The binder covers a patch of PilZ, a type IV pilus assembly protein from Nitrobacteraceae, where the face of a sheet meets neighboring loops and a helix. The patch mixes nonpolar side chains with charged ones, and the binder is an 83-residue helical miniprotein.

The target sequence: MSIAASKRAIALPRFSLPKLRRSKAPAFSRRHSRHACVLIGTMKVIEIGAEFDGALLEVSRGGCTFRQASMFLLDRVNEVVLVHTEFFEIEGRIRAVRPDGYGIQFFGEIEESVVDRIVDEYGFTVADSFLAKRN

The starting binder: MSEEEWREEEEIARKLVRLYQRDPEEFFEYLEEIVDPEMAEKFKELLEKVVKGAESPEEARRRIRALITVFLLLFGREREERQ

At the start, the binder's fourth helix lies across the sheet, its third reaches the target's Glu121 and Tyr122, and its first meets the target's Met71 and Phe72. Every structure and every effect on binding here is computed by a model rather than measured. Each mutant is built on the best design so far and compared with it.

## Position 81

The binder's Glu81, in helix 4, has no lasting contact with the target. With alanine in place of Glu81, would this binder hold the target less tightly or more?

Neither, the model predicts. Alanine stays clear of the target too, so removing the charge probably costs the interface little. The starting design stays.

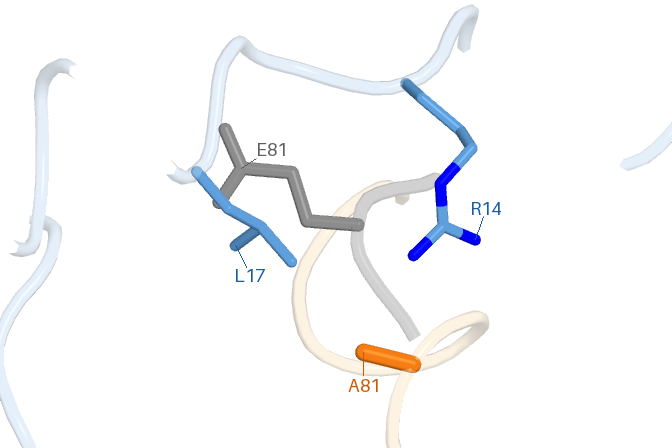
Alanine in place of Glu81, with target Arg14 and Leu17; old side chains are gray, new ones orange and target residues blue. Dashes in these pictures mark polar contacts in a single prediction; only those that persist from model to model count as bonds in the text.

## Position 63

The binder's Arg63, in helix 4, rests against the target's Ile40. Does valine in place of Arg63 strengthen or weaken the complex?

It weakens the predicted complex greatly, and the model can no longer place the binder reliably. Arginine's long hydrocarbon stem can cover a nonpolar neighbor. Valine may be too short for that, and it is less comfortable in a helix.

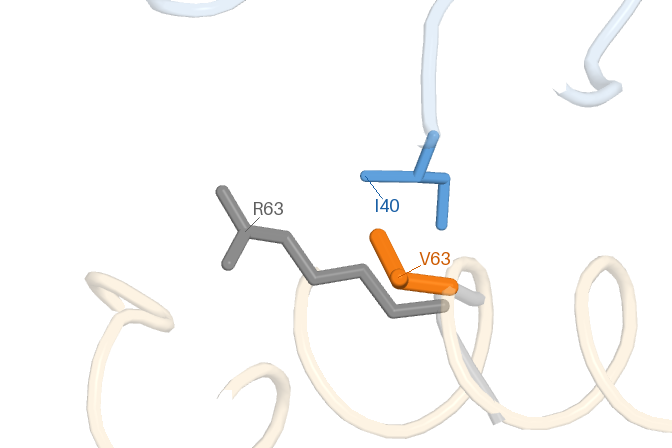
Valine in place of Arg63, with target Ile40.

## Position 49

In helix 3, the binder's Lys49 hydrogen bonds to the backbone of target Glu121 and lies against Tyr122. Is tyrosine in place of Lys49 predicted to be an improvement?

No, it is a large step backward in the model, with no trustworthy pose. A rigid ring probably cannot copy a flexible lysine, which lays its stem on one residue while its charged tip reaches another.

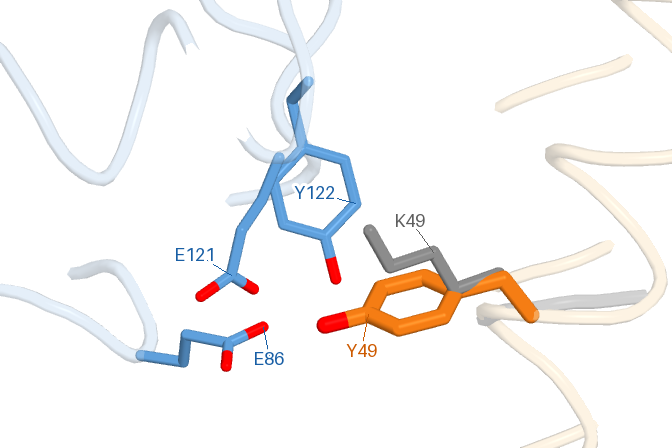
Tyrosine in place of Lys49, with target Glu86, Glu121 and Tyr122.

## Positions 46, 73 and 81

The binder's Leu46, in helix 3, touches target Val38 and Tyr122. In helix 4, Leu73 touches Arg67 and Met71, while Glu81 is free. Is the binder improved by arginine in place of Leu46, isoleucine in place of Leu73 and aspartate in place of Glu81?

It appears not; predicted binding worsens sharply. Arg46 keeps Tyr122 and bonds to the backbone of target Gly123, but leaves Val38. Ile73 keeps its partners and adds target Leu17, and Asp81 stays free. A charge at a nonpolar site is a plausible cause, though no swap is tested alone.

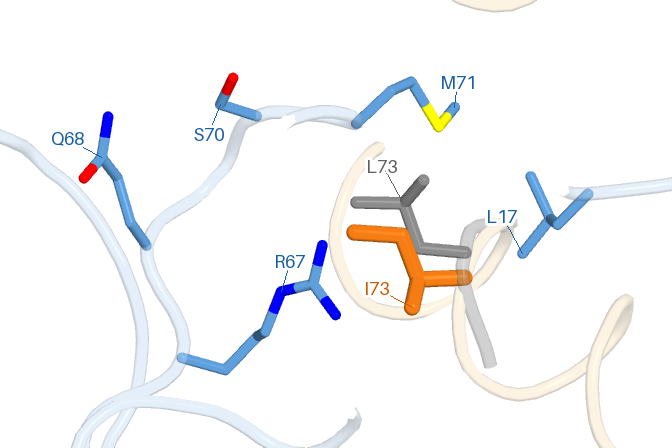
Isoleucine in place of Leu73, with target Leu17, Arg67 and Met71.

## Position 34

The binder's Ile34, in helix 2, only grazes the target's Leu12 and Pro13. What does valine in place of Ile34 do to binding?

Nothing notable; predicted binding holds steady. The shorter valine has no regular partner on the target, suggesting that the grazing contact contributes little. The starting design remains the best so far.

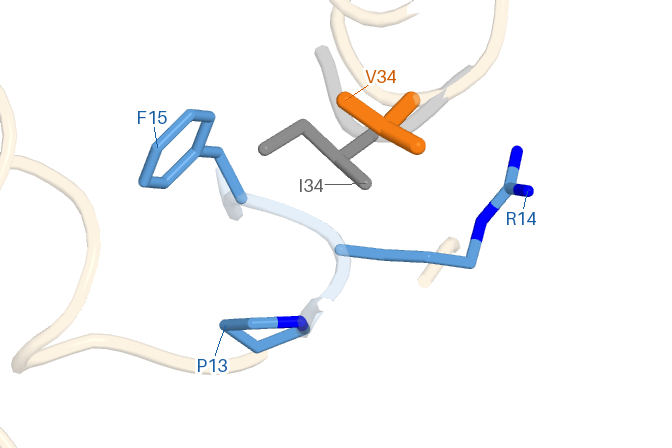
Valine in place of Ile34, with target Pro13, Arg14 and Phe15.

## Position 49 again

Recall that the binder's Lys49 reaches both Tyr122 and the backbone of Glu121 on the target. What does asparagine in place of Lys49 do to affinity?

It lowers the predicted affinity, though less than tyrosine does. Asparagine still touches Tyr122 but loses the hydrogen bond. Together, these mutants suggest that the site needs lysine's mix of reach, flexibility and charge.

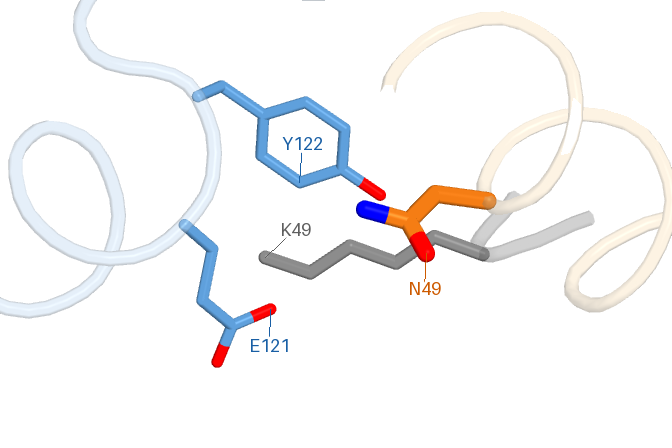
Asparagine in place of Lys49, with target Glu121 and Tyr122.

## Positions 12 and 46

The binder's Ile12, in helix 1, is away from the interface, while Leu46 sits against target Val38 and Tyr122. Would glutamine in place of Ile12 and tryptophan in place of Leu46 leave us with a poorer binder or a better one?

Neither, by the prediction, so the pair is not kept. Gln12 has no steady target contact. Trp46 retains leucine's partners and bonds to the backbone of target Glu121 as the pose adjusts. There seems to be room for a large, mostly nonpolar side chain.

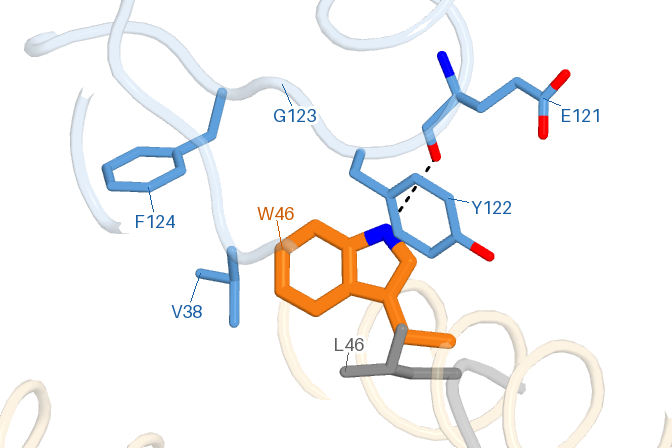
Tryptophan in place of Leu46, with target Val38, Glu121 and Tyr122.

## Position 82

The binder's Arg82, at the end of helix 4, holds no steady contact with the target. Does tyrosine in place of Arg82 strengthen or weaken the complex?

It does neither in the model. The ring finds no lasting partner, and although binder Met39 now meets target Phe130, this brings no clear benefit. The starting design stays.

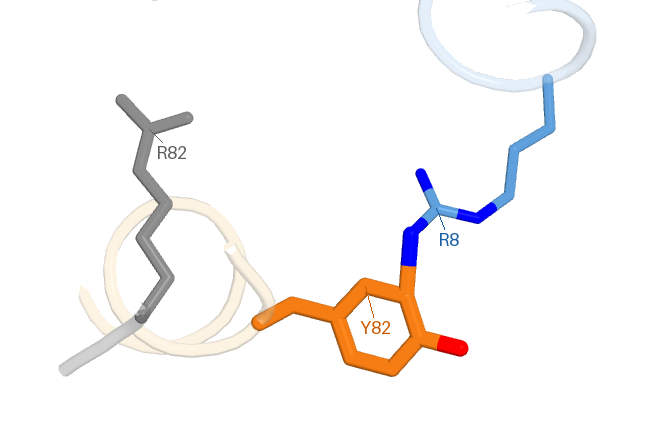
Tyrosine in place of Arg82, with target Arg8.

## Positions 74 and 77

Along helix 4, the binder's Leu74 leans on target Leu57, and Arg77 on Pro99. Are alanine in place of Leu74 and glutamate in place of Arg77 predicted to be an improvement?

No, the model finds them a step backward. Neither new residue keeps hold of the target. Alanine probably leaves Leu57 uncovered, and glutamate may be unwelcome near the target's Asp100, but we cannot separate the effects.

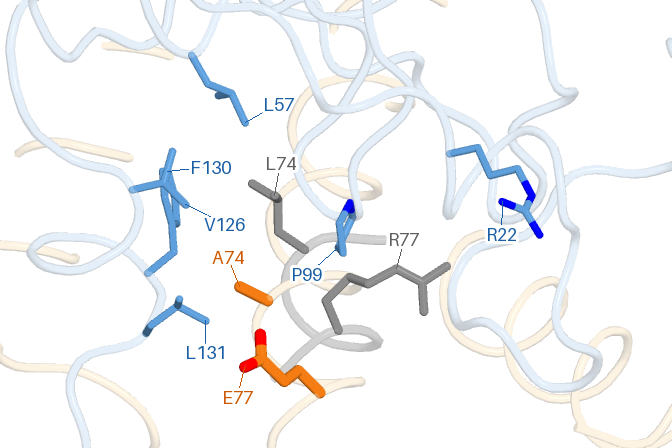
Alanine in place of Leu74 and glutamate in place of Arg77, with target Leu57 and Pro99.

## Positions 30, 39 and 66

The binder's Tyr30, in helix 2, brushes target Arg8, and Met39, in helix 3, brushes Phe124. Ala66, in helix 4, lightly meets Ile40, Asp53, Gly54 and Ala69. Is the binder improved by methionine in place of Tyr30, tyrosine in place of Met39 and arginine in place of Ala66?

It appears not; predicted binding is far worse, and no dependable pose emerges. Arginine may crowd the sheet, but the other swaps could also disturb the interface or the binder's fold.

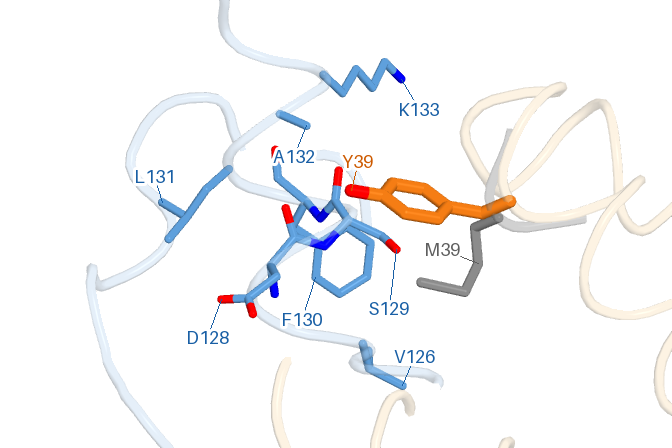
Tyrosine in place of Met39, with target Val126, Phe130 and Leu131.

## Positions 6 and 46

The binder's Trp6, in helix 1, covers target Met71 and Phe72, and Leu46 covers Val38 and Tyr122. What do valine in place of Trp6 and glutamine in place of Leu46 do to binding?

They weaken predicted binding severely. Val6 loses the loop. Gln46 keeps Tyr122 but trades Val38 for target Leu39 and Ile40, bonding to the latter's backbone, while binder Lys49 loses its hydrogen bond. Either swap could be responsible, since each withdraws nonpolar surface from the interface.

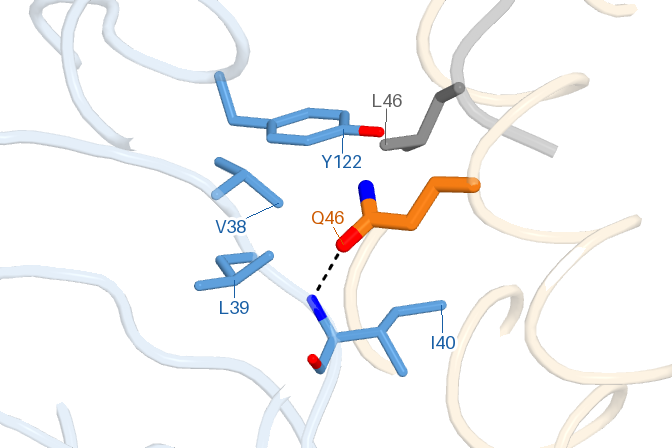
Glutamine in place of Leu46, with target Val38, Leu39, Ile40 and Tyr122.

## Position 74

The binder's Leu74 rests on Leu57 in the target's sheet. What does valine in place of Leu74 do to affinity?

It leaves the predicted affinity about unchanged, although valine only skims Leu57. Close packing here seems dispensable, so the earlier loss may come from shrinking all the way to alanine, or from the glutamate at 77. The starting design stays.

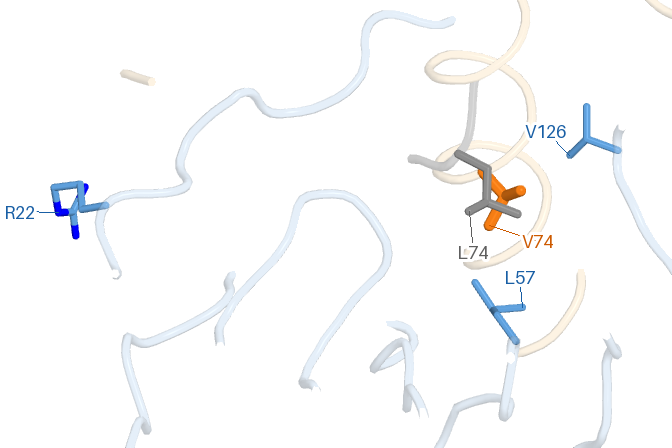
Valine in place of Leu74, with target Arg22, Leu57 and Val126.

## Positions 5 and 53

Neither the binder's Glu5, in helix 1, nor its Gly53, in helix 3, has a steady target contact. With aspartate in place of Glu5 and lysine in place of Gly53, would this binder be worse at gripping the target, or better?

Better, the model predicts, and this mutant becomes the best design so far. Lys53 forms salt bridges with target Glu86 and Glu121 and a hydrogen bond to Tyr122, while Asp5 stays unengaged. A positive charge reaching this acidic pair is the likely explanation, although the lysine is not tested alone.

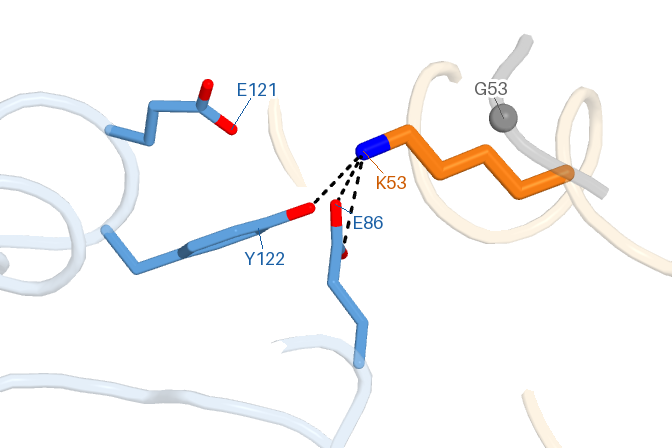
Lysine in place of Gly53, with target Glu86, Glu121 and Tyr122.

## Position 66

The binder's small Ala66 makes only light contact with target Ile40, Asp53, Gly54 and Ala69. Does isoleucine in place of Ala66 strengthen or weaken the complex?

It strengthens the predicted complex and is carried forward with Asp5 and Lys53. Isoleucine presses against the same residues that alanine only approaches. The target's Gly54 has no side chain, so it probably leaves a hollow that a compact nonpolar group can fill.

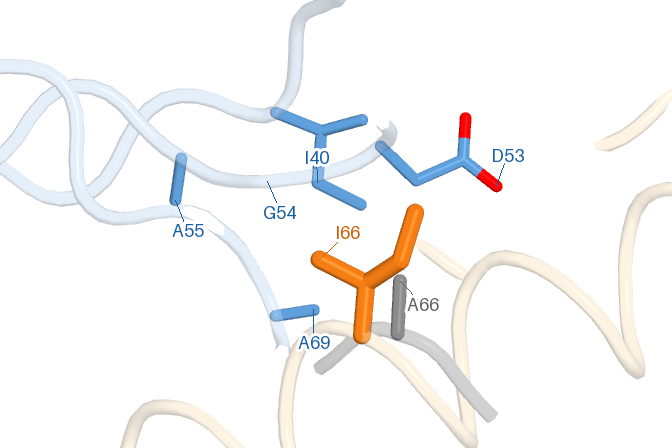
Isoleucine in place of Ala66, with target Ile40, Asp53, Gly54 and Ala69.

## Position 82 again

In the best design so far, the binder's Arg82 touches target Leu131. Is leucine in place of Arg82 predicted to be an improvement?

No, the designs are roughly equal in the model, and arginine stays. Leucine gives up the contact at no evident cost. As with tyrosine, the end of this helix seems to matter little.

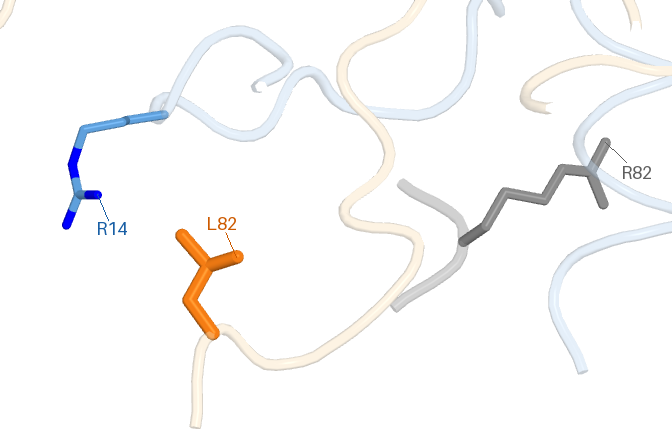
Leucine in place of Arg82, with target Arg14.

## Positions 26, 36 and 66

The binder's Glu26, in helix 2, touches target Lys7, and Asp36, in a loop, grazes Ser129 and Phe130. Ile66 sits against Ile40, Asp53, Gly54 and Ala69. Is the binder improved by aspartate in place of Glu26, asparagine in place of Asp36 and histidine in place of Ile66?

It appears not; predicted binding falls steeply and the pose becomes uncertain. A flat, polar ring may fit the hollow poorly. That would agree with the arginine mutant at 66, but both carry other swaps.

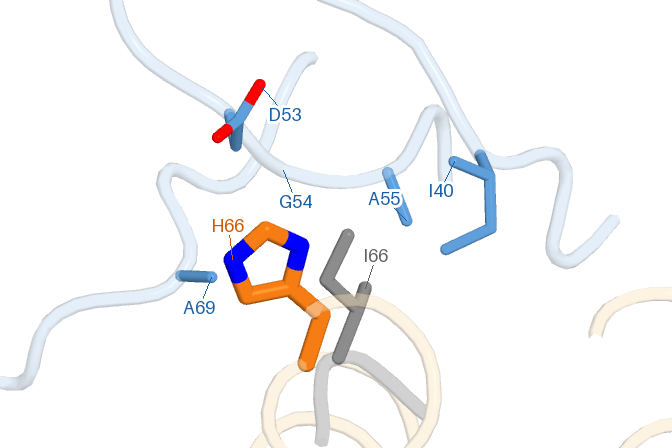
Histidine in place of Ile66, with target Ile40, Asp53, Gly54 and Ala69.

## Positions 73 and 77

The binder's Leu73 touches target Arg67 and Met71, and its Arg77 now forms a salt bridge with Asp100. What do methionine in place of Leu73 and leucine in place of Arg77 do to binding?

Nothing notable in the prediction, so neither is kept. Met73 holds Arg67 and exchanges Met71 for Asp100, while Leu77 lies against Pro99 and Asp100. The new packing may offset the lost salt bridge, or that bridge may be worth little.

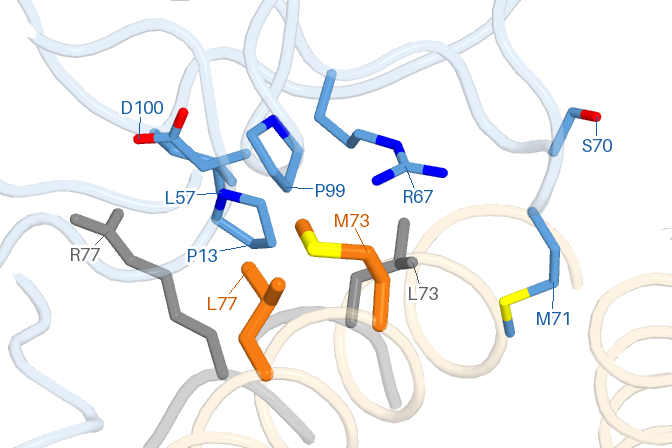
Methionine in place of Leu73 and leucine in place of Arg77, with target Arg67, Met71, Pro99 and Asp100.

## Position 62

The binder's Arg62, in helix 4, forms a salt bridge with target Asp53. What does leucine in place of Arg62 do to affinity?

It lowers the predicted affinity. Leucine touches Asp53 but cannot balance its charge, and binder Arg65 loses its own bridge to that residue. The aspartate apparently needs a positive partner, so Arg62 stays.

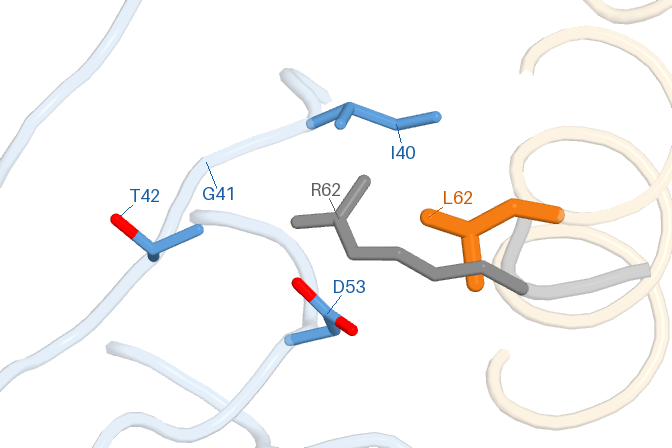
Leucine in place of Arg62, with target Ile40, Thr42 and Asp53.

## Positions 6, 9 and 10

In helix 1, the binder's Trp6, Glu9 and Glu10 all touch target Met71, and Trp6 also touches Phe72. Would glutamate in place of Trp6, phenylalanine in place of Glu9 and glutamine in place of Glu10 give the target a worse partner or a better one?

A better one, the model predicts, and all are kept. Glu6 hydrogen bonds to target Ser70 and the backbone of Met71 while still touching Phe72. Phe9 lies against Met71, and Gln10 bonds to the backbone of Ala69. The ring at 9 may take over tryptophan's nonpolar role while its neighbors satisfy the loop's polar groups, so the credit belongs to the set.

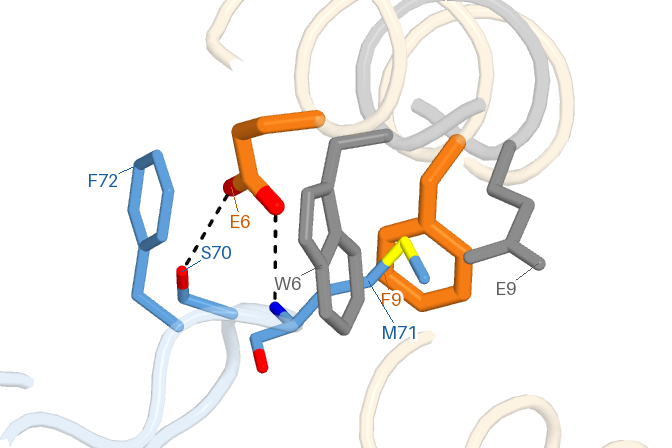
Glutamate in place of Trp6 and phenylalanine in place of Glu9, with target Ser70, Met71 and Phe72.

## What the target wants

The best design overall carries Asp5, Glu6, Phe9, Gln10, Lys53 and Ile66. It is predicted to bind far better than the start, with a confidently modelled interface.

Its sequence: MSEEDEREFQEIARKLVRLYQRDPEEFFEYLEEIVDPEMAEKFKELLEKVVKKAESPEEARRRIRILITVFLLLFGREREERQ

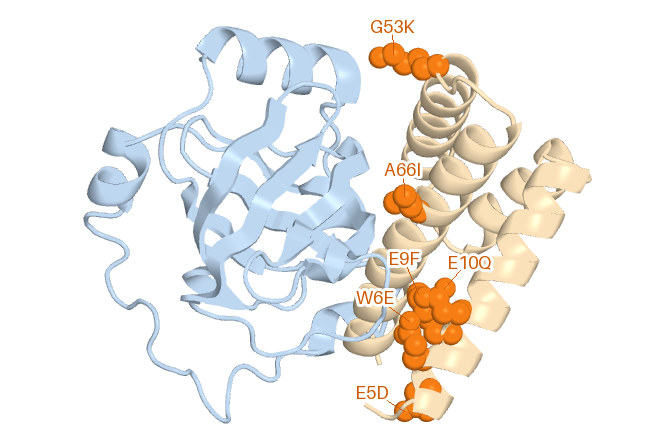
The final complex, with the target pale blue, the binder pale orange and side chains that differ from the start as orange spheres.

Over the target's sheet, the predictions favor a compact nonpolar residue at binder position 66, against Ile40 and Gly54, and a long arginine at 63. They favor positive charge facing the target's acids: binder Arg62 at Asp53, and binder Lys53 at Glu86 and Glu121. Binder Lys49 is favored for reaching the Glu121 backbone, and a largely nonpolar residue at 46 for covering Val38 and Tyr122. At the target's loop from Ala69 to Phe72, they favor an aromatic ring at binder position 9 combined with hydrogen bonding side chains at 6 and 10.

The same predictions argue against valine at 63, tyrosine or asparagine at 49, and leucine at 62. Less certainly, because other swaps accompany them, they discourage arginine or glutamine at 46, arginine or histidine at 66, and alanine at 74 paired with glutamate at 77. The single swaps at binder positions 34, 81 and 82, on the fringe of the interface or beyond it, make little predicted difference.